Substitutions in an antibody Fv against a Vibrio cytoskeletal protein

The target is the polymer-forming cytoskeletal protein of Vibrio ishigakensis.

Target sequence: MVEQGNILGDLIVSDRYELLGMCTGNVIVQRNSVLYLYGIVSKSITLEPGSKAFIQGIVGGDIINNGGHYSITGSVLGNIIEPSEIE

Starting Fv, with heavy chain (HC) and light chain (LC) each numbered sequentially: VH: DVQLVESGGGLVQPGGSLRLSCTVSGITYSRYLTTWVRQAPGKGLEYIGYIASNGNTGYADSVKGRFTISKDTSKNTVYLQMNSLRAEDTAVYYCARGDTPEFYMDLWGQGTLVTVSS VL: DIQMTQSPSTLSASVGDRVTITCQSSQNLLSNLLISWYQQKPGKAPKLLIYWLSNLESGVPSRFSGSGSGTEFTLTISSLQPDDFATYYCAGLHNKPMYTFGQGTKLEIK

Computed backbone of the complex, before any changes:
């Protein structure tokens, strides 16, 4: 999926998604799905197990990592929250 | 009832340094972009740079290498350190804040005047 | 970097007039929702009027509206009031969350 326009509200990524425009909400990258962010996510990105995000644009909120992979060449303005360790 | 108050402006000679403060009073959100915007006398608004709540900064080319933005979260204060000041840096300096998810500046301070003159 | 060019630089109009101020970006923004408009009166800080291209900030009269697409954006005052004497700035957010302001439009009442 290649999205060049704006998404008002939250986005659920299921497979391969290229966002060139702006999502005004949160993004959930589903299990084994891939996000290519060239545009803007206004809020947070959540990575489900096996997911990937390639972040060249802007993330206004956090990266909440629940078992995915990410690379950041753009800007993340919030925190990167990694999975808790079990001890 | 959130207020931004700038302080530290004044007269300084070319080549000098000055540190401005932007103190936030009232309840504020944990995620925000604090920006510095200046306005030379009789001129328009010029974006200087920002500091995000995670500490990331960015600067306009006109001030890059001379100005540094930092914060002290325990004091609810953002600083603008200005070095190697030039006459063209003479301006009213505003701090402004936008909620990071919204990407606009809905809160502004009153401004503090910096005059760079020999 | 992206430049924002406003026109006109100065606008004279009468109370009751419809006025339009134009802002043009030198390149496409990441999103046209990243356009905002500010009002500034002499000796005062700027005040947010319009965010996300067309949304009125709380307390802003409904005679103000924003629109645009591509690289061209407008602020419209449908019926100019005496309180609308001010300078108006557009601002766009571009890569590496850097804002760029237009040079401003001074609105004078005849």
């Amino acid at each position: 999926m290649v999205e060049q326009g704006n998404i008002l509200g939250d986005l659920i990524v299921s497979d391969r998604y290229e966002l060139l425009g702006m999502c005004t909400g949160n993004v959930i990258v589903q299990r084994n799905s891939v996000l290519y962010l060239y545009g803007i996510v206004s809020k947070s990105i959540t990575l489900e197990p096996g997911s990937k995000a390639f972040i060249q644009g802007i993330v206004g909120g956090d990266i909440i990592n629940n078992g995915g992979h990410y690379s950041i060449t753009g800007s993340v303005l919030g925190n990167i929250i990694e999975p808790s360790e079990i001890e | 009832d959130v207020q931004l108050v700038e302080s530290g402006g004044g007269l300084v000679q070319p080549g000098g340094s000055l540190r401005l403060s932007c103190t936030v009073s009232g309840i504020t959100y944990s995620r925000y972009l604090t920006t510095w915007v200046r306005q030379a006398p009789g001129k328009g608004l010029e974006y200087i740079g920002y500091i995000a709540s995670n500490g990331n900064t960015g600067y306009a080319d006109s001030v890059k290498g001379r100005f540094t933005i930092s914060k002290d979260t325990s004091k609810n204060t953002v600083y603008l350190q200005m070095n190697s000041l030039r006459a063209e840096d003479t301006a009213v300096y505003y701090c402004a804040r936008g909620d990071t998810p919204e990407f606009y500046m809905d809160l502004w301070g009153q401004g503090t005047l910096v005059t760079v003159s020999s | 970097d992206i430049q924002m060019t406003q026109s006109p630089s100065t606008l004279s109009a009468s109370v009751g007039d419809r006025v339009t101020i134009t802002c043009q970006s030198s390149q496409n923004l990441l999103s046209n929702l990243l356009i905002s408009w500010y009002q500034q009166k002499p000796g005062k800080a700027p005040k947010l009027l319009i965010y996300w291209l067309s949304n009125l900030e709380s307390g802003v009269p409904s005679r103000f509206s924003g629109s645009g697409s591509g690289t061209e954006f407008t602020l419209t005052i449908s019926s100019l009031q005496p309180d609308d004497f001010a300078t108006y700035y557009c601002a766009g957010l571009h890569n590496k969350p850097m804002y760029t302001f237009g040079q401003g439009t001074k609105l004078e009442i005849k």

Every structure and every change in binding described here is a computed prediction, unconfirmed by measurement.

1. Problem: Are N to S at HC position 56 and E to Q at LC position 57 tolerated together without loss of affinity? Solution: Yes, and predicted affinity even improves. In CDR-H2, HC N56 hydrogen bonds to the backbone of target V76, whereas serine only grazes target V76 and L77. LC position 57, in CDR-L2, loses a negative charge but has no lasting target contact either way. The contacts do not explain the gain, and neither substitution can take sole credit. Both enter the running best.

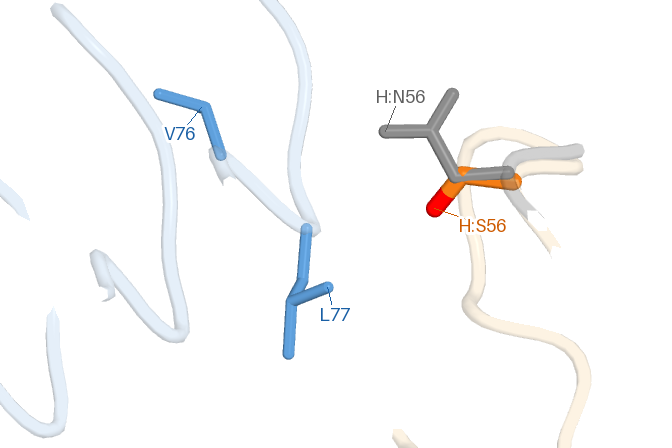
N to S at HC position 56, with the old side chain gray, the new one orange and target V76 and L77 blue. Here and below, any dashes link polar atoms that lie close in one sampled model; some don't hold up in repeat predictions, and the text doesn't count them.

2. Problem: If P to Y at HC position 101 were made, would binding suffer? Solution: No, it is predicted to hold steady. This CDR-H3 residue keeps its backbone hydrogen bond to target S42, and tyrosine adds packing against target K43, G60 and G61. Contacts with target L77 are reshuffled, with HC T100 gaining one and HC F103 losing one. The extra bulk brings no net benefit, and the running best keeps proline.

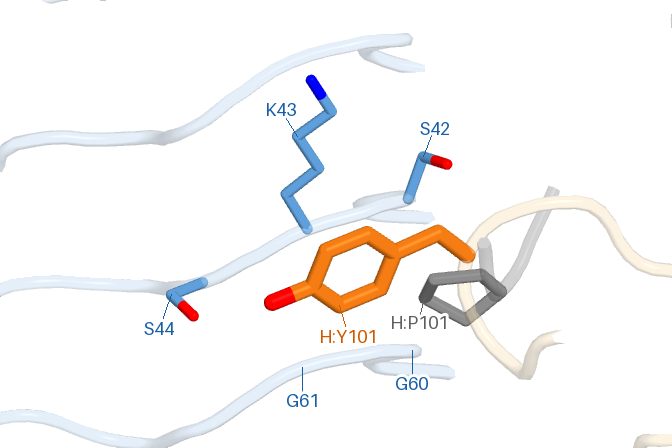
P to Y at HC position 101, with target S42, K43, G60 and G61.

3. Problem: After P to S at HC position 101, how well does the Fv bind? Solution: Probably better than before, according to the prediction. The backbone hydrogen bond to target S42 persists, and contacts around target L77 shift just as they do with tyrosine, so that shift alone cannot explain the gain. Serine may relax proline's constraint on the loop without adding bulk. It is carried forward.

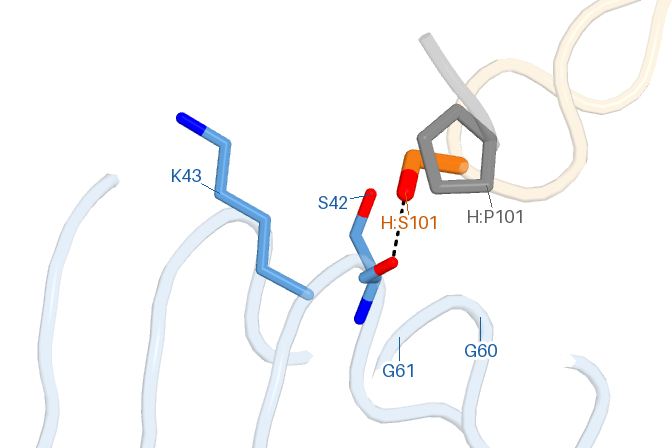
P to S at HC position 101, with target S42, K43, G60 and G61.

4. Problem: Is Y to K at HC position 50 tolerated without loss of affinity? Solution: No, predicted affinity falls. HC Y50, in CDR-H2, brushes target S75 and L77, and lysine retains only a faint contact with the latter. Such light contacts say little, but trading an aromatic ring for a charge plausibly makes a poorer setting for the hydrophobic target leucine. Tyrosine stays.

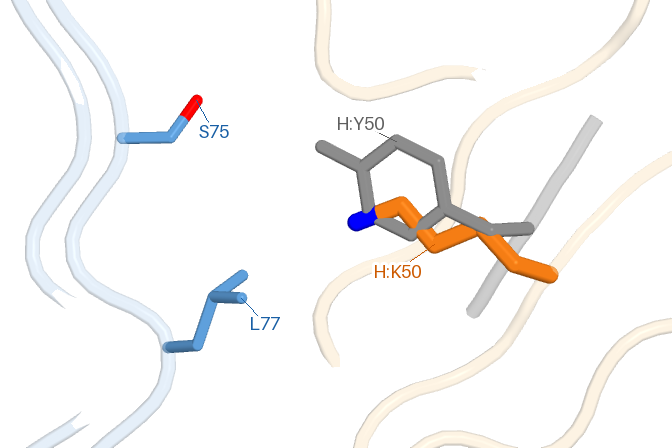
Y to K at HC position 50, with target S75 and L77.

5. Problem: If R to H at HC position 31 and P to L at LC position 97 were made, would binding suffer? Solution: No, it is expected to stay about level. In CDR-H1, the salt bridge from HC R31 to target D62 gives way to a hydrogen bond and packing from histidine. In CDR-L3, leucine keeps proline's contact with target L77 and also reaches target I58. A weaker charge interaction might offset better packing, or both substitutions might be neutral. Neither is kept.

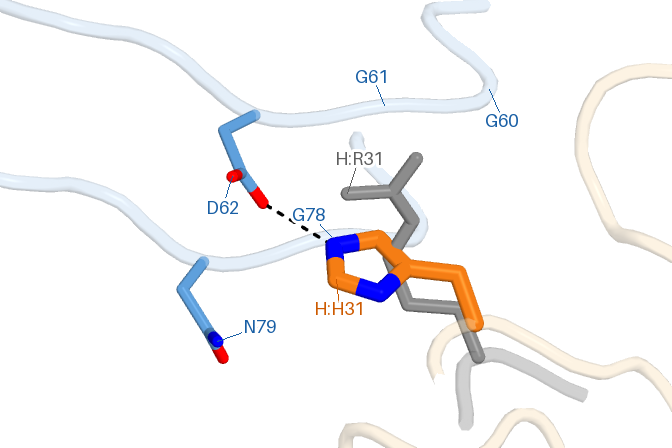
R to H at HC position 31, with target G61, D62, G78 and N79.

6. Problem: After R to K at HC position 31, how well does the Fv bind? Solution: Better than before, the prediction suggests. Lysine preserves the salt bridge to target D62 and also lies against target G61 and G78. Glycines leave the backbone exposed, and lysine's slimmer tip may fit beside them more easily than arginine's broad guanidinium group. This mutant becomes the running best.

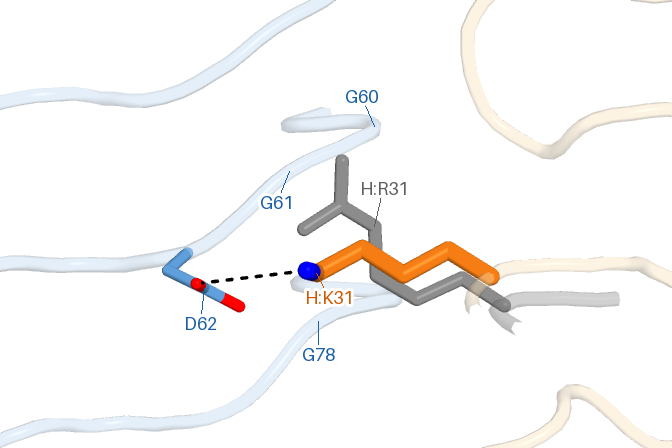
R to K at HC position 31, with target G60, G61, D62 and G78.

7. Problem: Are A to S at HC position 52 and N to D at LC position 32 tolerated together? Solution: No, the mutant is computed to lose affinity. HC A52, in CDR-H2, rests against target L77, which the more polar serine hardly reaches. In CDR-L1, aspartate keeps asparagine's hydrogen bond to target N6 while adding a negative charge. Weaker nonpolar packing is a possible cause, though this mutant cannot separate the two effects. The running best is unchanged.

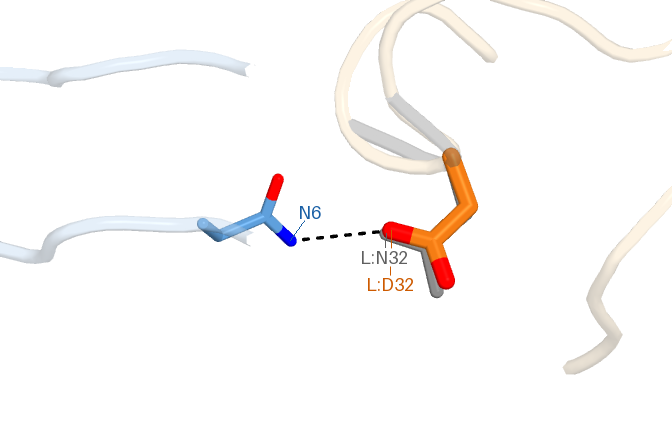
N to D at LC position 32, with target N6.

8. Problem: If S to Q at LC position 31 were made, would binding suffer? Solution: Yes, it is predicted to suffer. LC S31, in CDR-L1, hydrogen bonds to target N6 and sits against target M22. Glutamine still meets that methionine and adds target I40, but its hydrogen bond goes to the backbone of target L20 instead, and LC L30 loses contact with target G39. The longer side chain seems to disturb a site suited to a short one. Serine stays.

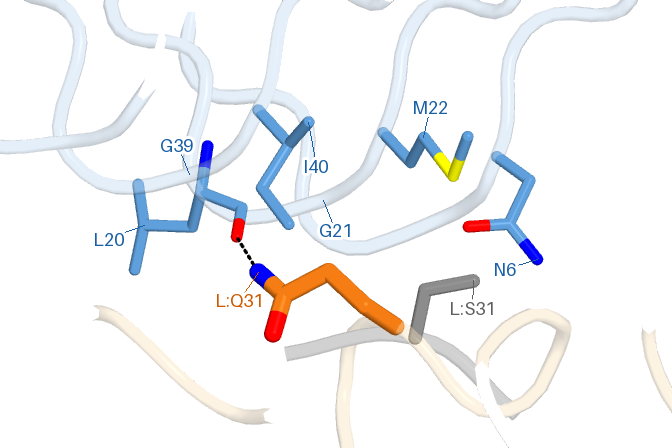
S to Q at LC position 31, with target N6, L20, M22, G39 and I40.

9. Problem: After T to S at HC position 34 and N to S at HC position 54, how well does the Fv bind? Solution: Probably less well, as modelled. HC position 34, in CDR-H1, has no persistent target contact with either residue. HC N54, in CDR-H2, hydrogen bonds to the backbone of target V76, L77 and G78, whereas serine keeps only the bond to L77. Both this position and HC L33 also stop packing against that leucine. These losses offer a likely explanation, though an indirect effect of HC S34 remains possible. Both substitutions are dropped.

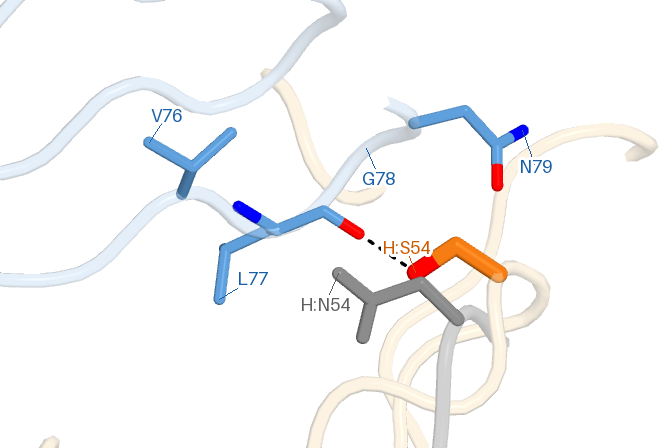
N to S at HC position 54, with target V76, L77, G78 and N79.

10. Problem: Is L to T at HC position 33 tolerated without loss of affinity? Solution: No, predicted affinity drops sharply. HC L33, in CDR-H1, presses against target L77, while the shorter, more polar threonine makes no lasting contact. Hydrogen bonds from HC N54 to the target L77 backbone and from HC T100 to the target G60 backbone also vanish, although HC S53 gains one to the former. Leucine appears both to supply hydrophobic contact and to steady its neighbours, and it remains in the running best.

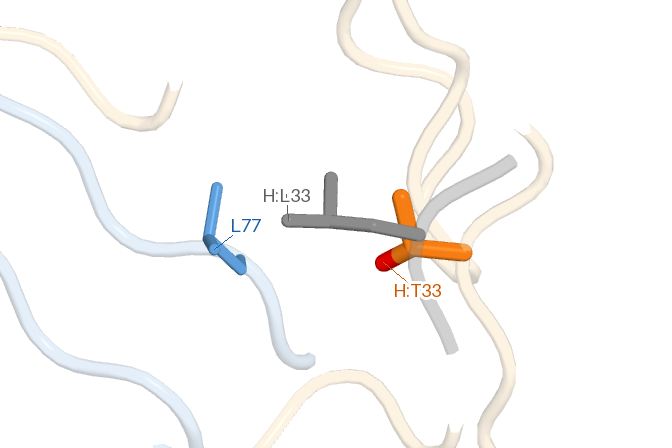
L to T at HC position 33, with target L77.

11. Problem: If N to D at LC position 32 were made alone, would binding suffer? Solution: No, computed binding holds steady. Here aspartate loses the hydrogen bond to target N6, which suggests that this bond contributes little. The result also implicates HC S52, alone or in combination, in the decline of mutant 7. The running best keeps asparagine.

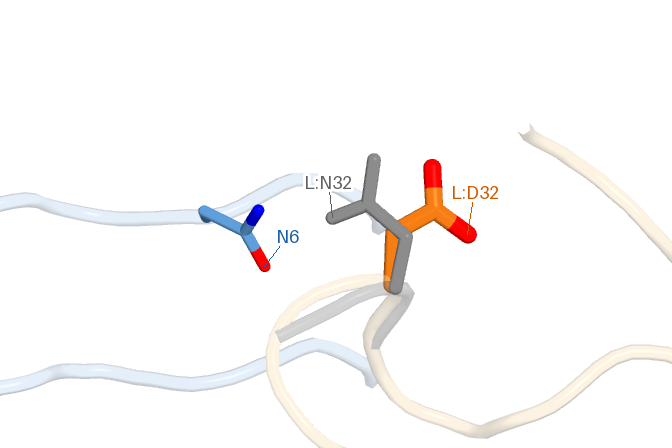
N to D at LC position 32, beside target N6.

12. Problem: After A to S at HC position 52 and N to S at HC position 54, how well does the Fv bind? Solution: It is expected to bind less well. HC S52 now keeps contact with target L77 and adds a hydrogen bond to its backbone. HC S54 bonds to the backbone of target L77 and G78, but gives up asparagine's bond to target V76 and its packing against target L77. The new bond apparently fails to compensate, though neither substitution is isolated here. Neither is carried forward.

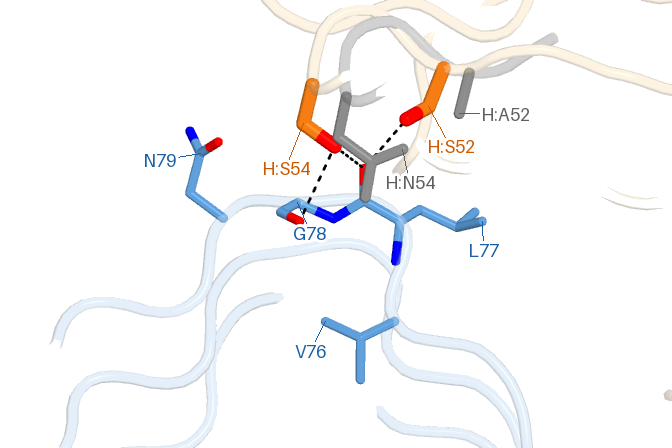
N to S at HC position 54 and A to S at HC position 52, with target V76, L77 and G78.

13. Problem: Is N to Q at HC position 54 tolerated without loss of affinity? Solution: No, modelled affinity declines. Glutamine carries the same amide one carbon farther out, keeping the backbone bonds to target V76 and L77 but missing target G78. HC K31, T100 and S101 each lose some packing too. Together with the serine mutants, this suggests that asparagine's reach matches this stretch of target backbone. Asparagine stays.

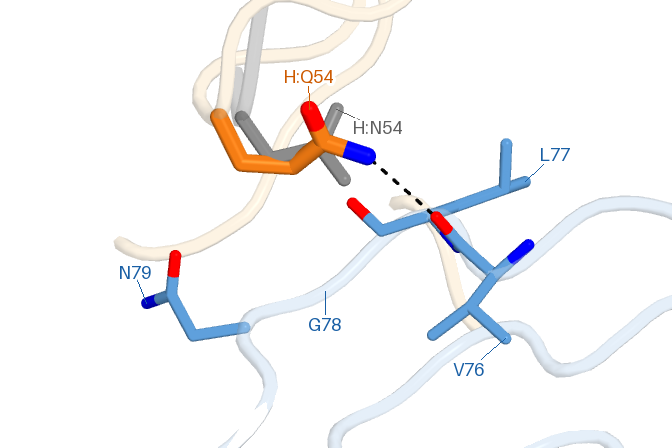
N to Q at HC position 54, with target V76, L77, G78 and N79.

14. Problem: If S to N at HC position 101 were made, would binding suffer? Solution: Yes, weaker binding is predicted. The backbone hydrogen bond to target S42 survives, but serine's close packing against that residue is lost. Bulk alone is an incomplete explanation, since tyrosine does about as well as proline, but serine may offer a snug fit that the other three lack. The running best retains it.

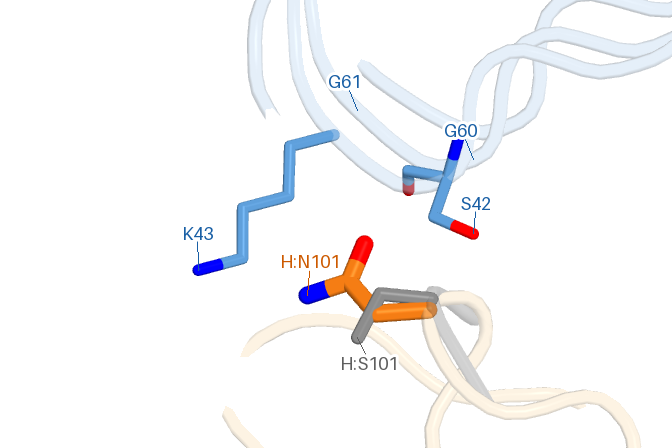
S to N at HC position 101, with target S42, K43, G60 and G61.

15. Problem: After P to V at LC position 97, how well does the Fv bind? Solution: Probably better than before, by the computation. In the running best, proline meets target I58, S75 and L77, and valine keeps the two hydrophobic partners. HC Y50 also gains packing against target L77, and LC L34 against target M22, but both gains occur in mutants 9 and 12 too, so the contacts give only a partial explanation. A compact, branched side chain may suit this nonpolar patch, though leucine, tried only in a pair, offers no clean comparison. Valine joins the running best.

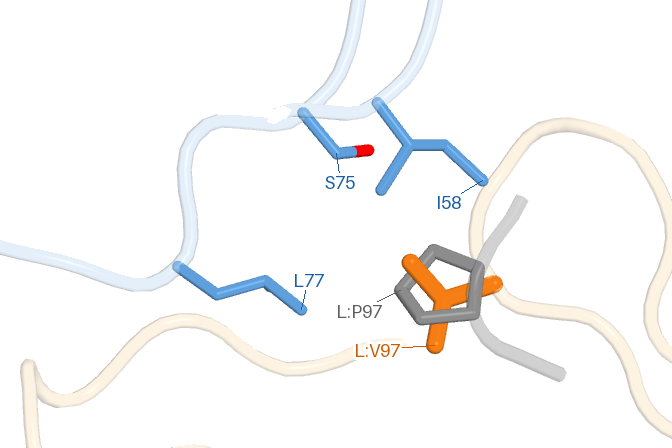
P to V at LC position 97, with target I58, S75 and L77.

16. Problem: Is L to F at LC position 34 tolerated without loss of affinity? Solution: No, the predicted loss is large. LC L34, in CDR-L1, touches both target M22 and I40, whereas phenylalanine touches only I40. Farther away, HC F103 gains contacts, but HC N54 loses its packing against target L77 and G78, and HC K31 against target G78. The rigid ring may fit poorly enough to shift the Fv on the target. Leucine stays.

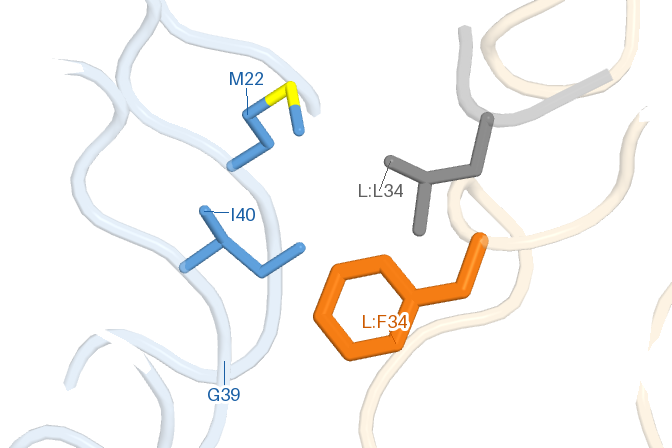
L to F at LC position 34, with target M22, G39 and I40.

The best design overall is mutant 15, which has a confidently modelled interface and is predicted to bind far better than the starting Fv. It carries R to K at HC position 31, N to S at HC position 56, P to S at HC position 101, E to Q at LC position 57 and P to V at LC position 97.

Final sequence: VH: DVQLVESGGGLVQPGGSLRLSCTVSGITYSKYLTTWVRQAPGKGLEYIGYIASNGSTGYADSVKGRFTISKDTSKNTVYLQMNSLRAEDTAVYYCARGDTSEFYMDLWGQGTLVTVSS VL: DIQMTQSPSTLSASVGDRVTITCQSSQNLLSNLLISWYQQKPGKAPKLLIYWLSNLQSGVPSRFSGSGSGTEFTLTISSLQPDDFATYYCAGLHNKVMYTFGQGTKLEIK

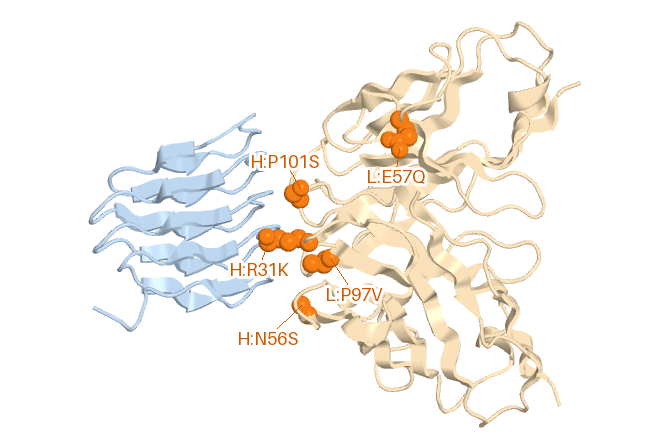
The whole final complex, with the target pale blue, the Fv pale orange and the side chains that differ from the start as orange spheres.

Against this target, the predictions favor a nonpolar surround for target L77, built from HC L33, Y50 and A52 and LC V97. They also favor hydrophobic cover for target M22, I40 and I58, with leucine at LC position 34 spanning the first two. HC F103 and LC L30, L33 and W52 share that surface, although no mutant tests them.

At the polar contacts, the predictions favor side chains of matching reach: lysine at HC position 31 for target D62, asparagine at HC position 54 for the backbone of target V76 to G78, and serines at HC position 101 and LC position 31 for target S42 and N6, respectively.

The predictions weigh most heavily against a short polar residue at HC position 33 and an aromatic ring at LC position 34. They also discourage added charge or polarity beside target L77, a change of length at HC position 54, and longer amides in place of those two serines.